Engineer: What is the target, and where does the binder sit on it?

Analyst: It is Regulator of sigma D from Sodalis glossinidius. The binder, a nanobody, is modelled against a helical surface that mixes acidic and hydrophobic side chains. Every structure and binding outcome here is an in silico prediction from a model's assessment of the interface, and none is measured.

Engineer: The target sequence is: MLNQLENLAKCVGGNNELIDQWLQARKGLLVAYYHLIGLKPNKEKHTPLDEEALDAFCHQLVDYLSAGHFLVYDSIVPEGESSSTLTYSGLQENTQQIMALYDSHLENAIDHDNYLSFQEALSGVGEALATRFVLEDKLIQQAME

The starting nanobody, numbered sequentially along its chain, is: QVQLVESGGGVVQPGRSLRLSCAASGFTFEKSIMGWYRQAPGKQRELVARINRRGSKANYADSVKGRFTISRDNSKNTMYLQMNSLKPEDTAVYYCAALEIGPSYEVQAYWGQGTQVTVSS

Predicted complex (target, then binder):
Amino acid sequence: MLNQLENLAKCVGGNNELIDQWLQARKGLLVAYYHLIGLKPNKEKHTPLDEEALDAFCHQLVDYLSAGHFLVYDSIVPEGESSSTLTYSGLQENTQQIMALYDSHLENAIDHDNYLSFQEALSGVGEALATRFVLEDKLIQQAME
Amino acid sequence: QVQLVESGGGVVQPGRSLRLSCAASGFTFEKSIMGWYRQAPGKQRELVARINRRGSKANYADSVKGRFTISRDNSKNTMYLQMNSLKPEDTAVYYCAALEIGPSYEVQAYWGQGTQVTVSS
Repeated sequence: MLNQLENLAKCVGGNNELIDQWLQARKGLLVAYYHLIGLKPNKEKHTPLDEEALDAFCHQLVDYLSAGHFLVYDSIVPEGESSSTLTYSGLQENTQQIMALYDSHLENAIDHDNYLSFQEALSGVGEALATRFVLEDKLIQQAME
Repeated sequence: QVQLVESGGGVVQPGRSLRLSCAASGFTFEKSIMGWYRQAPGKQRELVARINRRGSKANYADSVKGRFTISRDNSKNTMYLQMNSLKPEDTAVYYCAALEIGPSYEVQAYWGQGTQVTVSS
């Protein structure tokens, strides 16, 4: 996942500062996600929920989703052109899926003592992010063609 | 009809303060992530600050950390940016932005028209 991000950044080049900043944010998000996964709570091993790592991941997740929808997708999807409609619709659904897991299980994880639900939500967000990056990479590749 | 109306911009000397406001209507403010973006001449638009839907957590660009404070009042549908210790490099058009985002909504992004902030000696 990080290797694909680094390769895509090289292909896009430095002509689009917005895309470069966006892909750097993706790298930071993935680092935060993998750090949080390594710190999952386990009462049997006395590893409690790391609230700072969870907070950092949640902040970066929302920042990443926001940057995509505010800045990037509009700059690479032609207005009035529906050739990318399926990919954009997929990104909309992906955002809704992530936000369902975020609102229900991540934003208030500290207030819930159900680590199984948290682990499932975190895994679900990881899967949704992998799908999202494929969709985003398609948009970037289409813009380069 | 969605409206985001920025106010509070102007011309100030370095080291001074400004407070920007963004009055919002026509969408569900409390379900939106709110943010301030800025664009200097010849530069890309960049995030300045973002605040979550409840107003409990904020994120800042490194260049403004410790100097700027974002806040929101959901009862007044208004977002604010307190800008202290202003520098010439803060000169830009500042835009209010809203992202209606949630599990049941199609994601909708809204932008204001911008307010000019100029920091000059």

Trial 1 makes N59R in CDR2 and P103K in CDR3. What happens?

Analyst: The pair is predicted to improve binding and becomes the parent sequence. Binder R59 replaces a hydrogen bond to target D63 with a salt bridge, while binder K103 gives up proline's packing against target M99 and A100. Charge pairing is a plausible reason, though neither mutation is isolated.

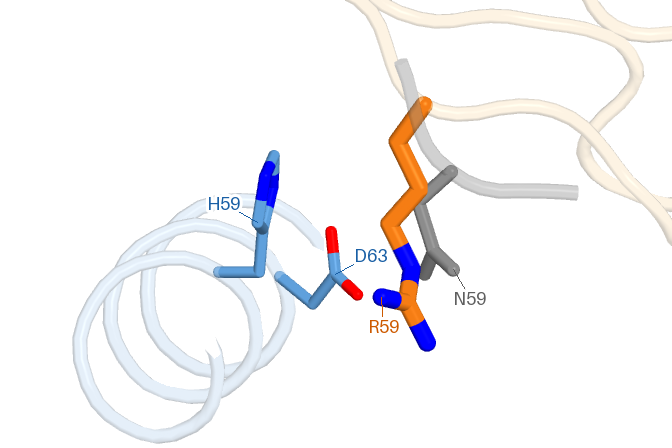
N59R beside target H59 and D63, with the old side chain gray, the new one orange and target residues blue. These views use one predicted model apiece and draw its polar contacts as dashes; a bond that most other predictions lack is treated as absent in the text.

Engineer: How does trial 2 fare, with R53T in CDR2 and S104Y in CDR3?

Analyst: It ranks far worse. Threonine loses the salt bridge to target D103, and tyrosine does not keep serine's contact with target E93. The bridge from binder K57 to target D55 also disappears, so weaker charge pairing may be the cost.

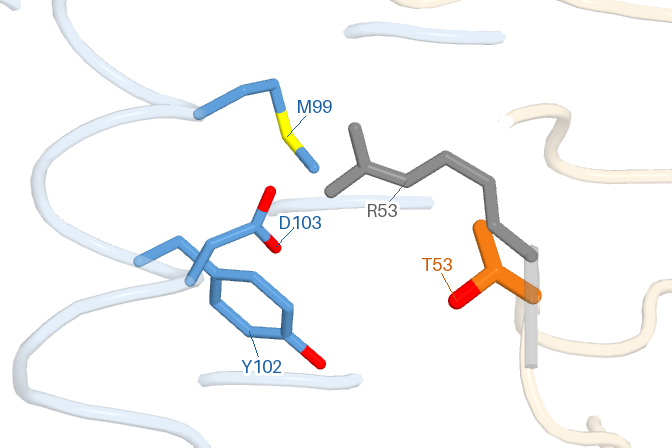
R53T with target M99, Y102 and D103.

Engineer: Trial 3 puts R50L and R53N into CDR2. What is the prediction?

Analyst: Predicted affinity is much lower. In the parent sequence, these arginines pair with target D63 and D103, and neutral replacements cannot form those salt bridges. The variant has no reliable pose, so its new contacts are unknown.

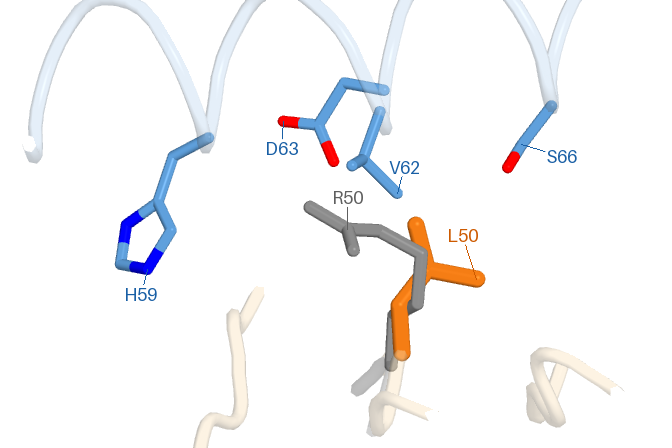
R50L with target H59, V62, D63 and S66.

Engineer: And trial 4, with A98W and A109Q in CDR3?

Analyst: It underperforms badly in silico and cannot be placed with confidence. Binder A109 had rested against target H69 and F70, with binder A98 just grazing F70. Larger side chains might crowd that patch or disturb the base of the loop.

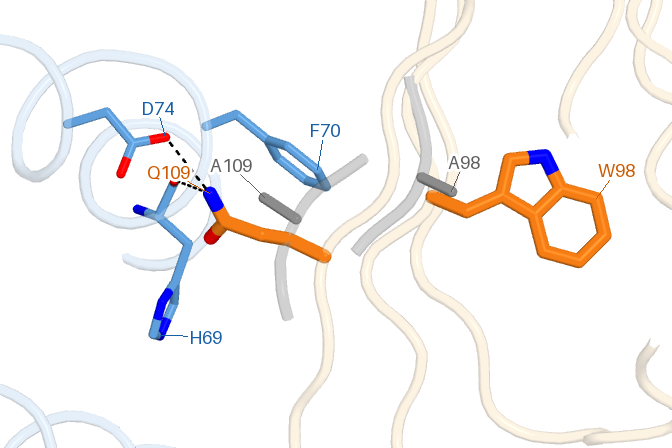
A109Q and A98W with target H69, F70 and D74.

Engineer: Trial 5 combines the reversion R59N with Y105K in CDR3. Where does it rank?

Analyst: It ranks worse than the parent sequence. Asparagine hydrogen-bonds to target H59 and D63 but forfeits the salt bridge. Lysine exchanges tyrosine's contacts with target E93 for a backbone hydrogen bond to target Q96. The result fits a preference for arginine at binder position 59, although either mutation could contribute.

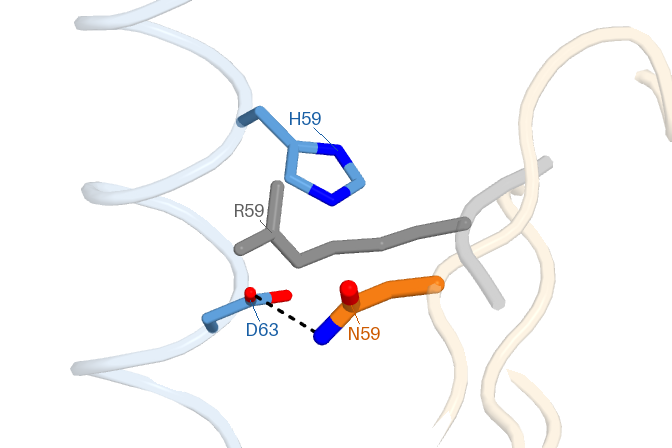
R59N with target H59 and D63.

Engineer: What about A58S and R59H, neighbours in CDR2, in trial 6?

Analyst: They are predicted to impair binding. The new histidine packs and hydrogen-bonds with the target's H59, while serine makes no lasting contact. Histidine is mostly uncharged, and losing this position's bridge to target D63, along with binder K57's to target D55, probably outweighs the gains.

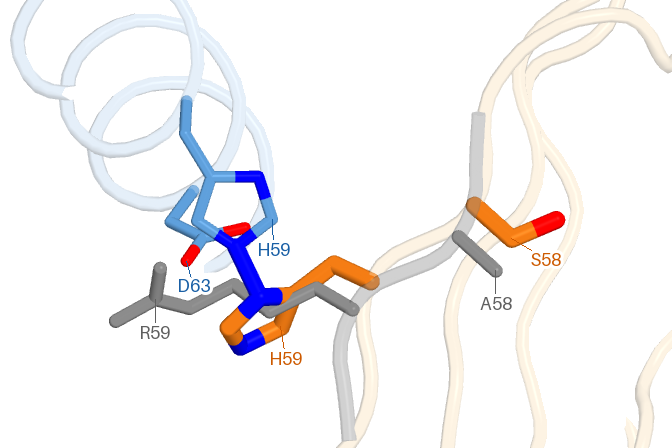
R59H and A58S with target H59 and D63.

Engineer: Trial 7 has I33V in CDR1 and A98S in CDR3. What follows?

Analyst: The design ranks much worse, with no dependable pose. Both original residues only brush the target, around its F70, so their contacts do not explain a drop this large.

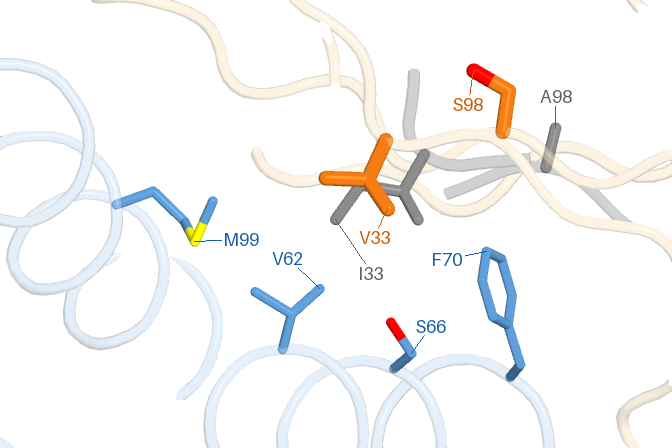
I33V and A98S with target V62, S66, F70 and M99.

Engineer: How do the CDR3 mutations I101W and A109L do in trial 8?

Analyst: Predicted affinity is far lower. Binder I101 had packed against target M99, and binder A109 against target H69 and F70. Both replacements remain hydrophobic, which suggests a problem of shape, but the pose is too uncertain to locate it.

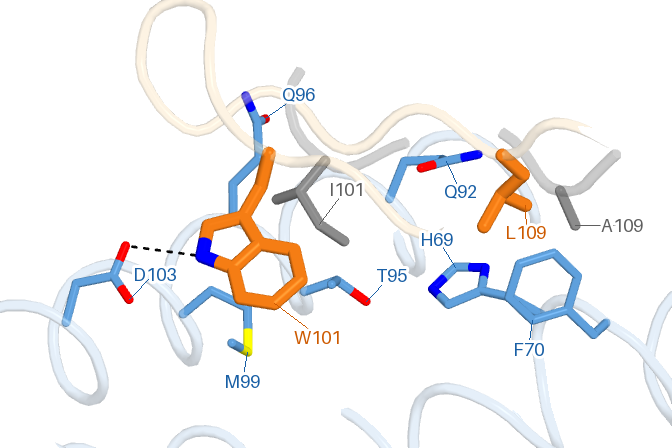
A109L and I101W with target H69, F70, Q92, T95, Q96, M99 and D103.

Engineer: Trial 9 brings A97Y and K103A, also in CDR3. The outcome?

Analyst: It is predicted to impair binding severely, and no convincing pose emerges. Binder A97 had lain directly against target F70, where a tyrosine ring may not fit. Binder K103 had hardly reached target Q96, though its replacement could still matter.

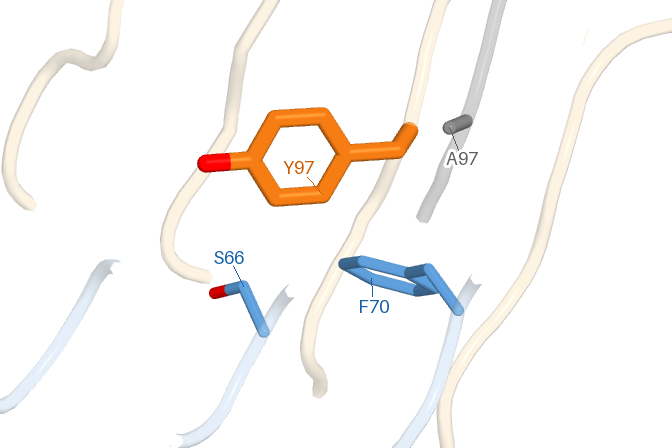
A97Y with target S66 and F70.

Engineer: What comes of R54H in CDR2 and V107A in CDR3, in trial 10?

Analyst: This design outperforms the parent sequence in silico, and both mutations carry forward. Alanine sheds valine's packing against target H69 and Q92, keeps target T95, and bonds backbone to backbone with Q92. Binder E106 gains packing against target Q92 and E93, so a smaller neighbour may help the loop settle. Binder position 54 stays marginal to the interface, and its share is unknown.

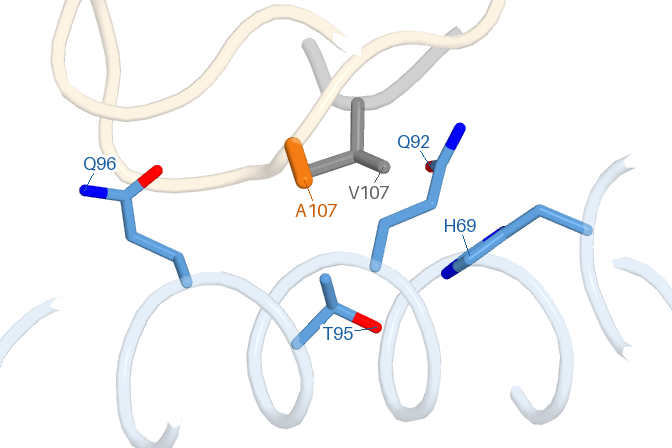
V107A with target H69, Q92, T95 and Q96.

Engineer: Trial 11 changes CDR2 with R53Y and K57S. How does it compare?

Analyst: It ranks about the same, so the parent sequence stays. The mutations remove salt bridges to target D103 and D55, but tyrosine packs and hydrogen-bonds with D103, and serine bonds to target H59. Binder K31 also picks up a bridge to target D103, so the exchanges seem to balance.

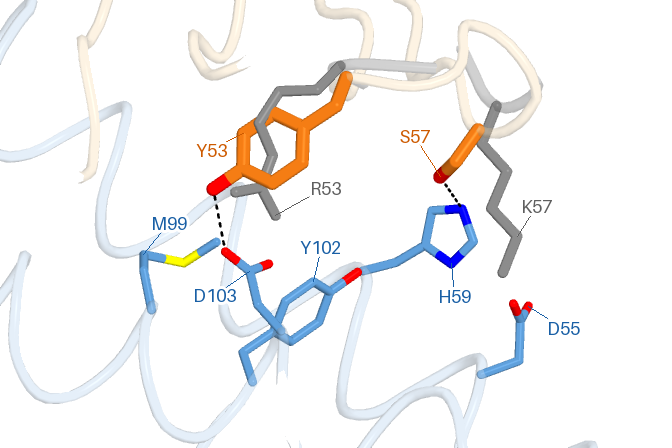
R53Y and K57S with target D55, H59, M99, Y102 and D103.

Engineer: And trial 12, pairing I101V with the reversion A107V?

Analyst: That ranks far worse. Binder V101 still meets target M99, and binder V107 touches target T95 and Q96, but binder E106 loses its packing against target Q92 and E93. This reverses a gain from trial 10 and hints that alanine seats the loop better, though shortening binder I101 may also hurt.

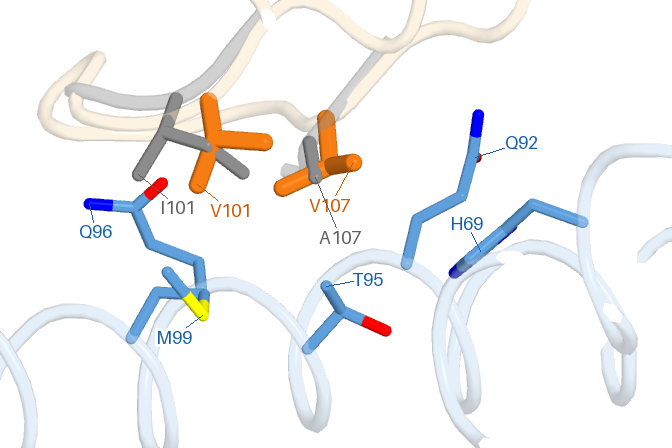
A107V and I101V with target H69, Q92, T95, Q96 and M99.

Engineer: Trial 13 introduces L99R and E106Y in CDR3. What is expected?

Analyst: Much lower predicted affinity, with no trustworthy pose. Binder L99 had covered target H69 and F70, and binder E106 had hydrogen-bonded to target S89 while lying against target Q92 and E93. Burying a charge at the aromatic patch could be costly, as could the tyrosine's bulk.

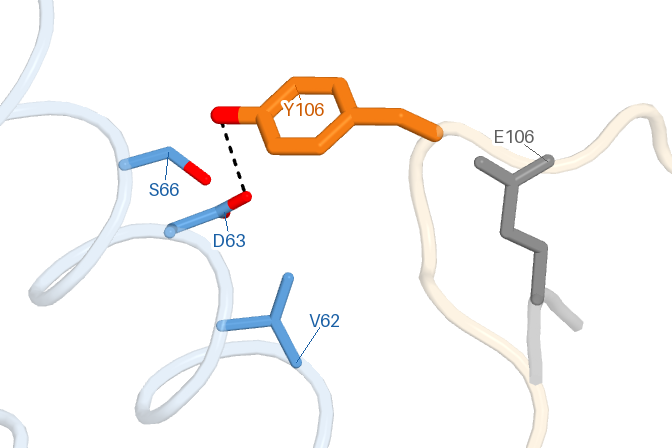
E106Y, with the old binder laid onto the new pose, beside target V62, D63 and S66.

Engineer: In trial 14, R53Y comes with G102S in CDR3. What then?

Analyst: Predicted binding is essentially unchanged, and neither mutation is kept. Tyrosine again hydrogen-bonds to target D103 while binder K31 supplies a salt bridge. Serine preserves glycine's backbone hydrogen bond to target Q96, an interaction that needs no particular side chain.

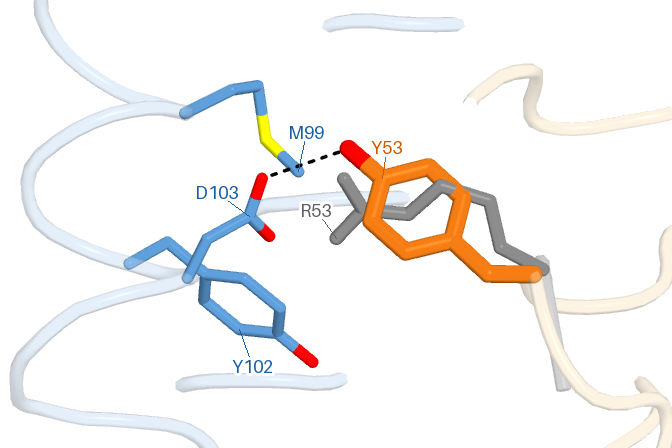
R53Y with target M99, Y102 and D103.

Engineer: How about R53Y with R59N, in trial 15?

Analyst: It underperforms heavily in silico, and its placement is uncertain. The replaced arginines had bridged to target D103 and D63. Since R53Y is tolerated in two other pairings, suspicion falls on R59N or on losing both charges together.

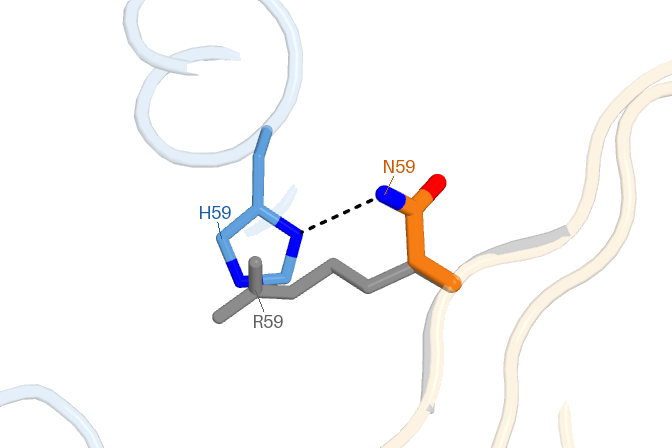
R59N, with the old binder laid onto the new pose, beside target H59.

Engineer: Trial 16 makes S104E and E106P in CDR3. How does that go?

Analyst: It ranks better and becomes the parent sequence. Proline loses the hydrogen bond to target S89 but keeps the packing against target Q92 and E93. Binder position 104 only skims target Q96 before and after, and the backbone bond to Q96 passes from binder G102 to K103. The contacts show no clear gain, though proline might stiffen the loop in a suitable shape.

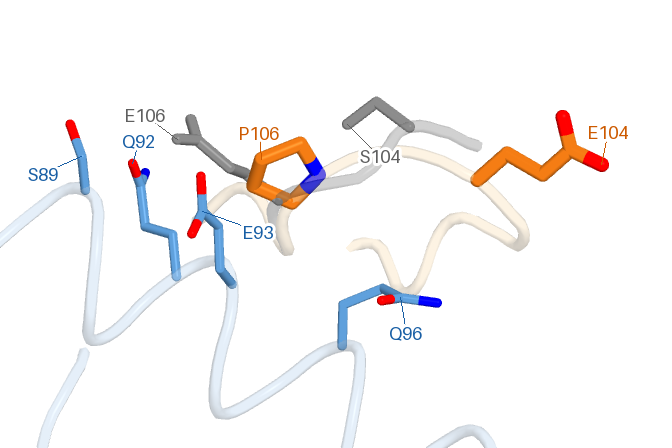
E106P and S104E with target S89, Q92, E93 and Q96.

Engineer: What do K31S in CDR1 and A109I in CDR3 do in trial 17?

Analyst: Predicted affinity holds about level, and the parent sequence is retained. Neither residue at binder position 31 makes steady contact. Isoleucine extends alanine's contact with target F70 to target H69 and Q92. A larger residue can therefore fit, so size at binder position 109 cannot alone explain trials 4 and 8.

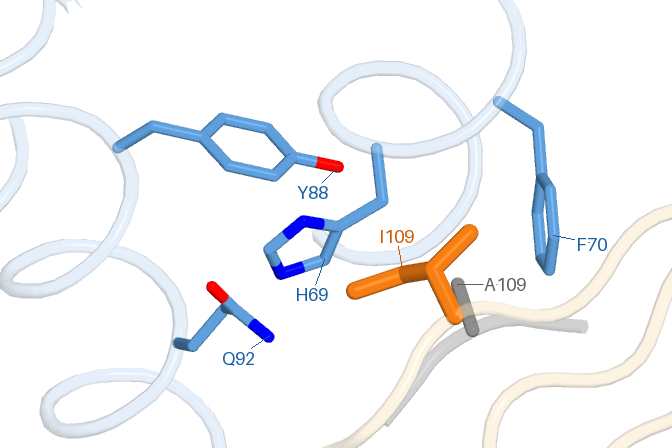
A109I with target H69, F70, Y88 and Q92.

Engineer: And trial 18, with H54K in CDR2 and Y105K in CDR3?

Analyst: It roughly ties with the parent sequence and is not adopted. Binder K54 just reaches target N108, where histidine had no stable contact, and binder K105 grazes target Q96 as tyrosine did. Both positions appear peripheral in this background.

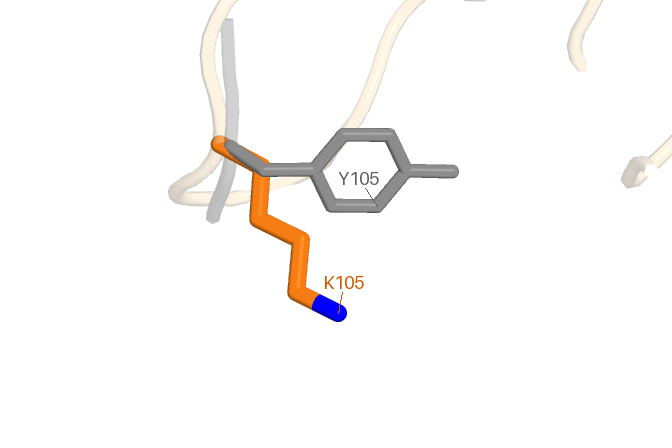
Y105K, with no target residue close enough to be drawn.

Engineer: Which design is best overall?

Analyst: The design from trial 16, carrying R54H, N59R, P103K, S104E, E106P and V107A. It ranks far better than the start, and its predicted interface is confident.

Its sequence is: QVQLVESGGGVVQPGRSLRLSCAASGFTFEKSIMGWYRQAPGKQRELVARINRHGSKARYADSVKGRFTISRDNSKNTMYLQMNSLKPEDTAVYYCAALEIGKEYPAQAYWGQGTQVTVSS

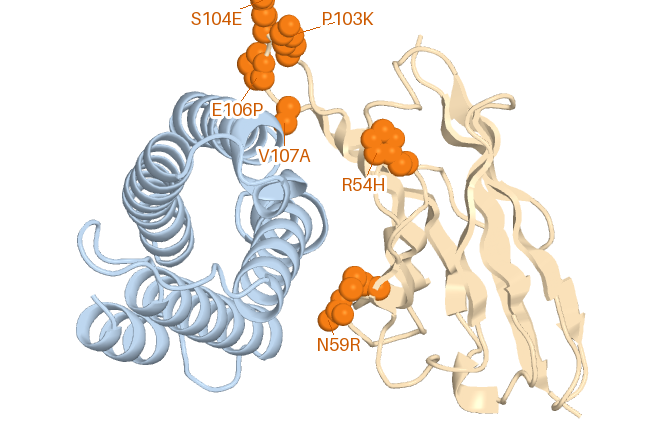
The whole final complex, with the target pale blue, the binder pale orange and side chains that differ from the start as orange spheres.

Engineer: So what does this target want from a binder?

Analyst: The mutations come in pairs, so preferences at single positions are inferences. The predictions favor a positively charged CDR2, with binder R50, R53 and K57 pairing with target D63, D103 and D55, respectively. They also favor binder R59, although in the final model it lies against target H59 without its earlier salt bridge. Tyrosine at 53 and serine at 57 can be tolerated when other contacts compensate.

Around target F70 and L71, they favor a largely hydrophobic cover from binder framework Y37, R45 and W111 and CDR3 A97, L99 and A109, with isoleucine also accepted at 109. Further along CDR3, they favor binder I101 against target M99, compact P106 and A107 beside target Q92, and backbone hydrogen bonds to target Q92 and Q96.

The predictions argue against removing CDR2 arginines without replacing their contacts, putting large aromatics at binder positions 97, 101 or 106, or adding charge at 99. Binder I33 and A98 also seem best preserved: they hardly touch the target, yet every variant that changes either ranks far worse.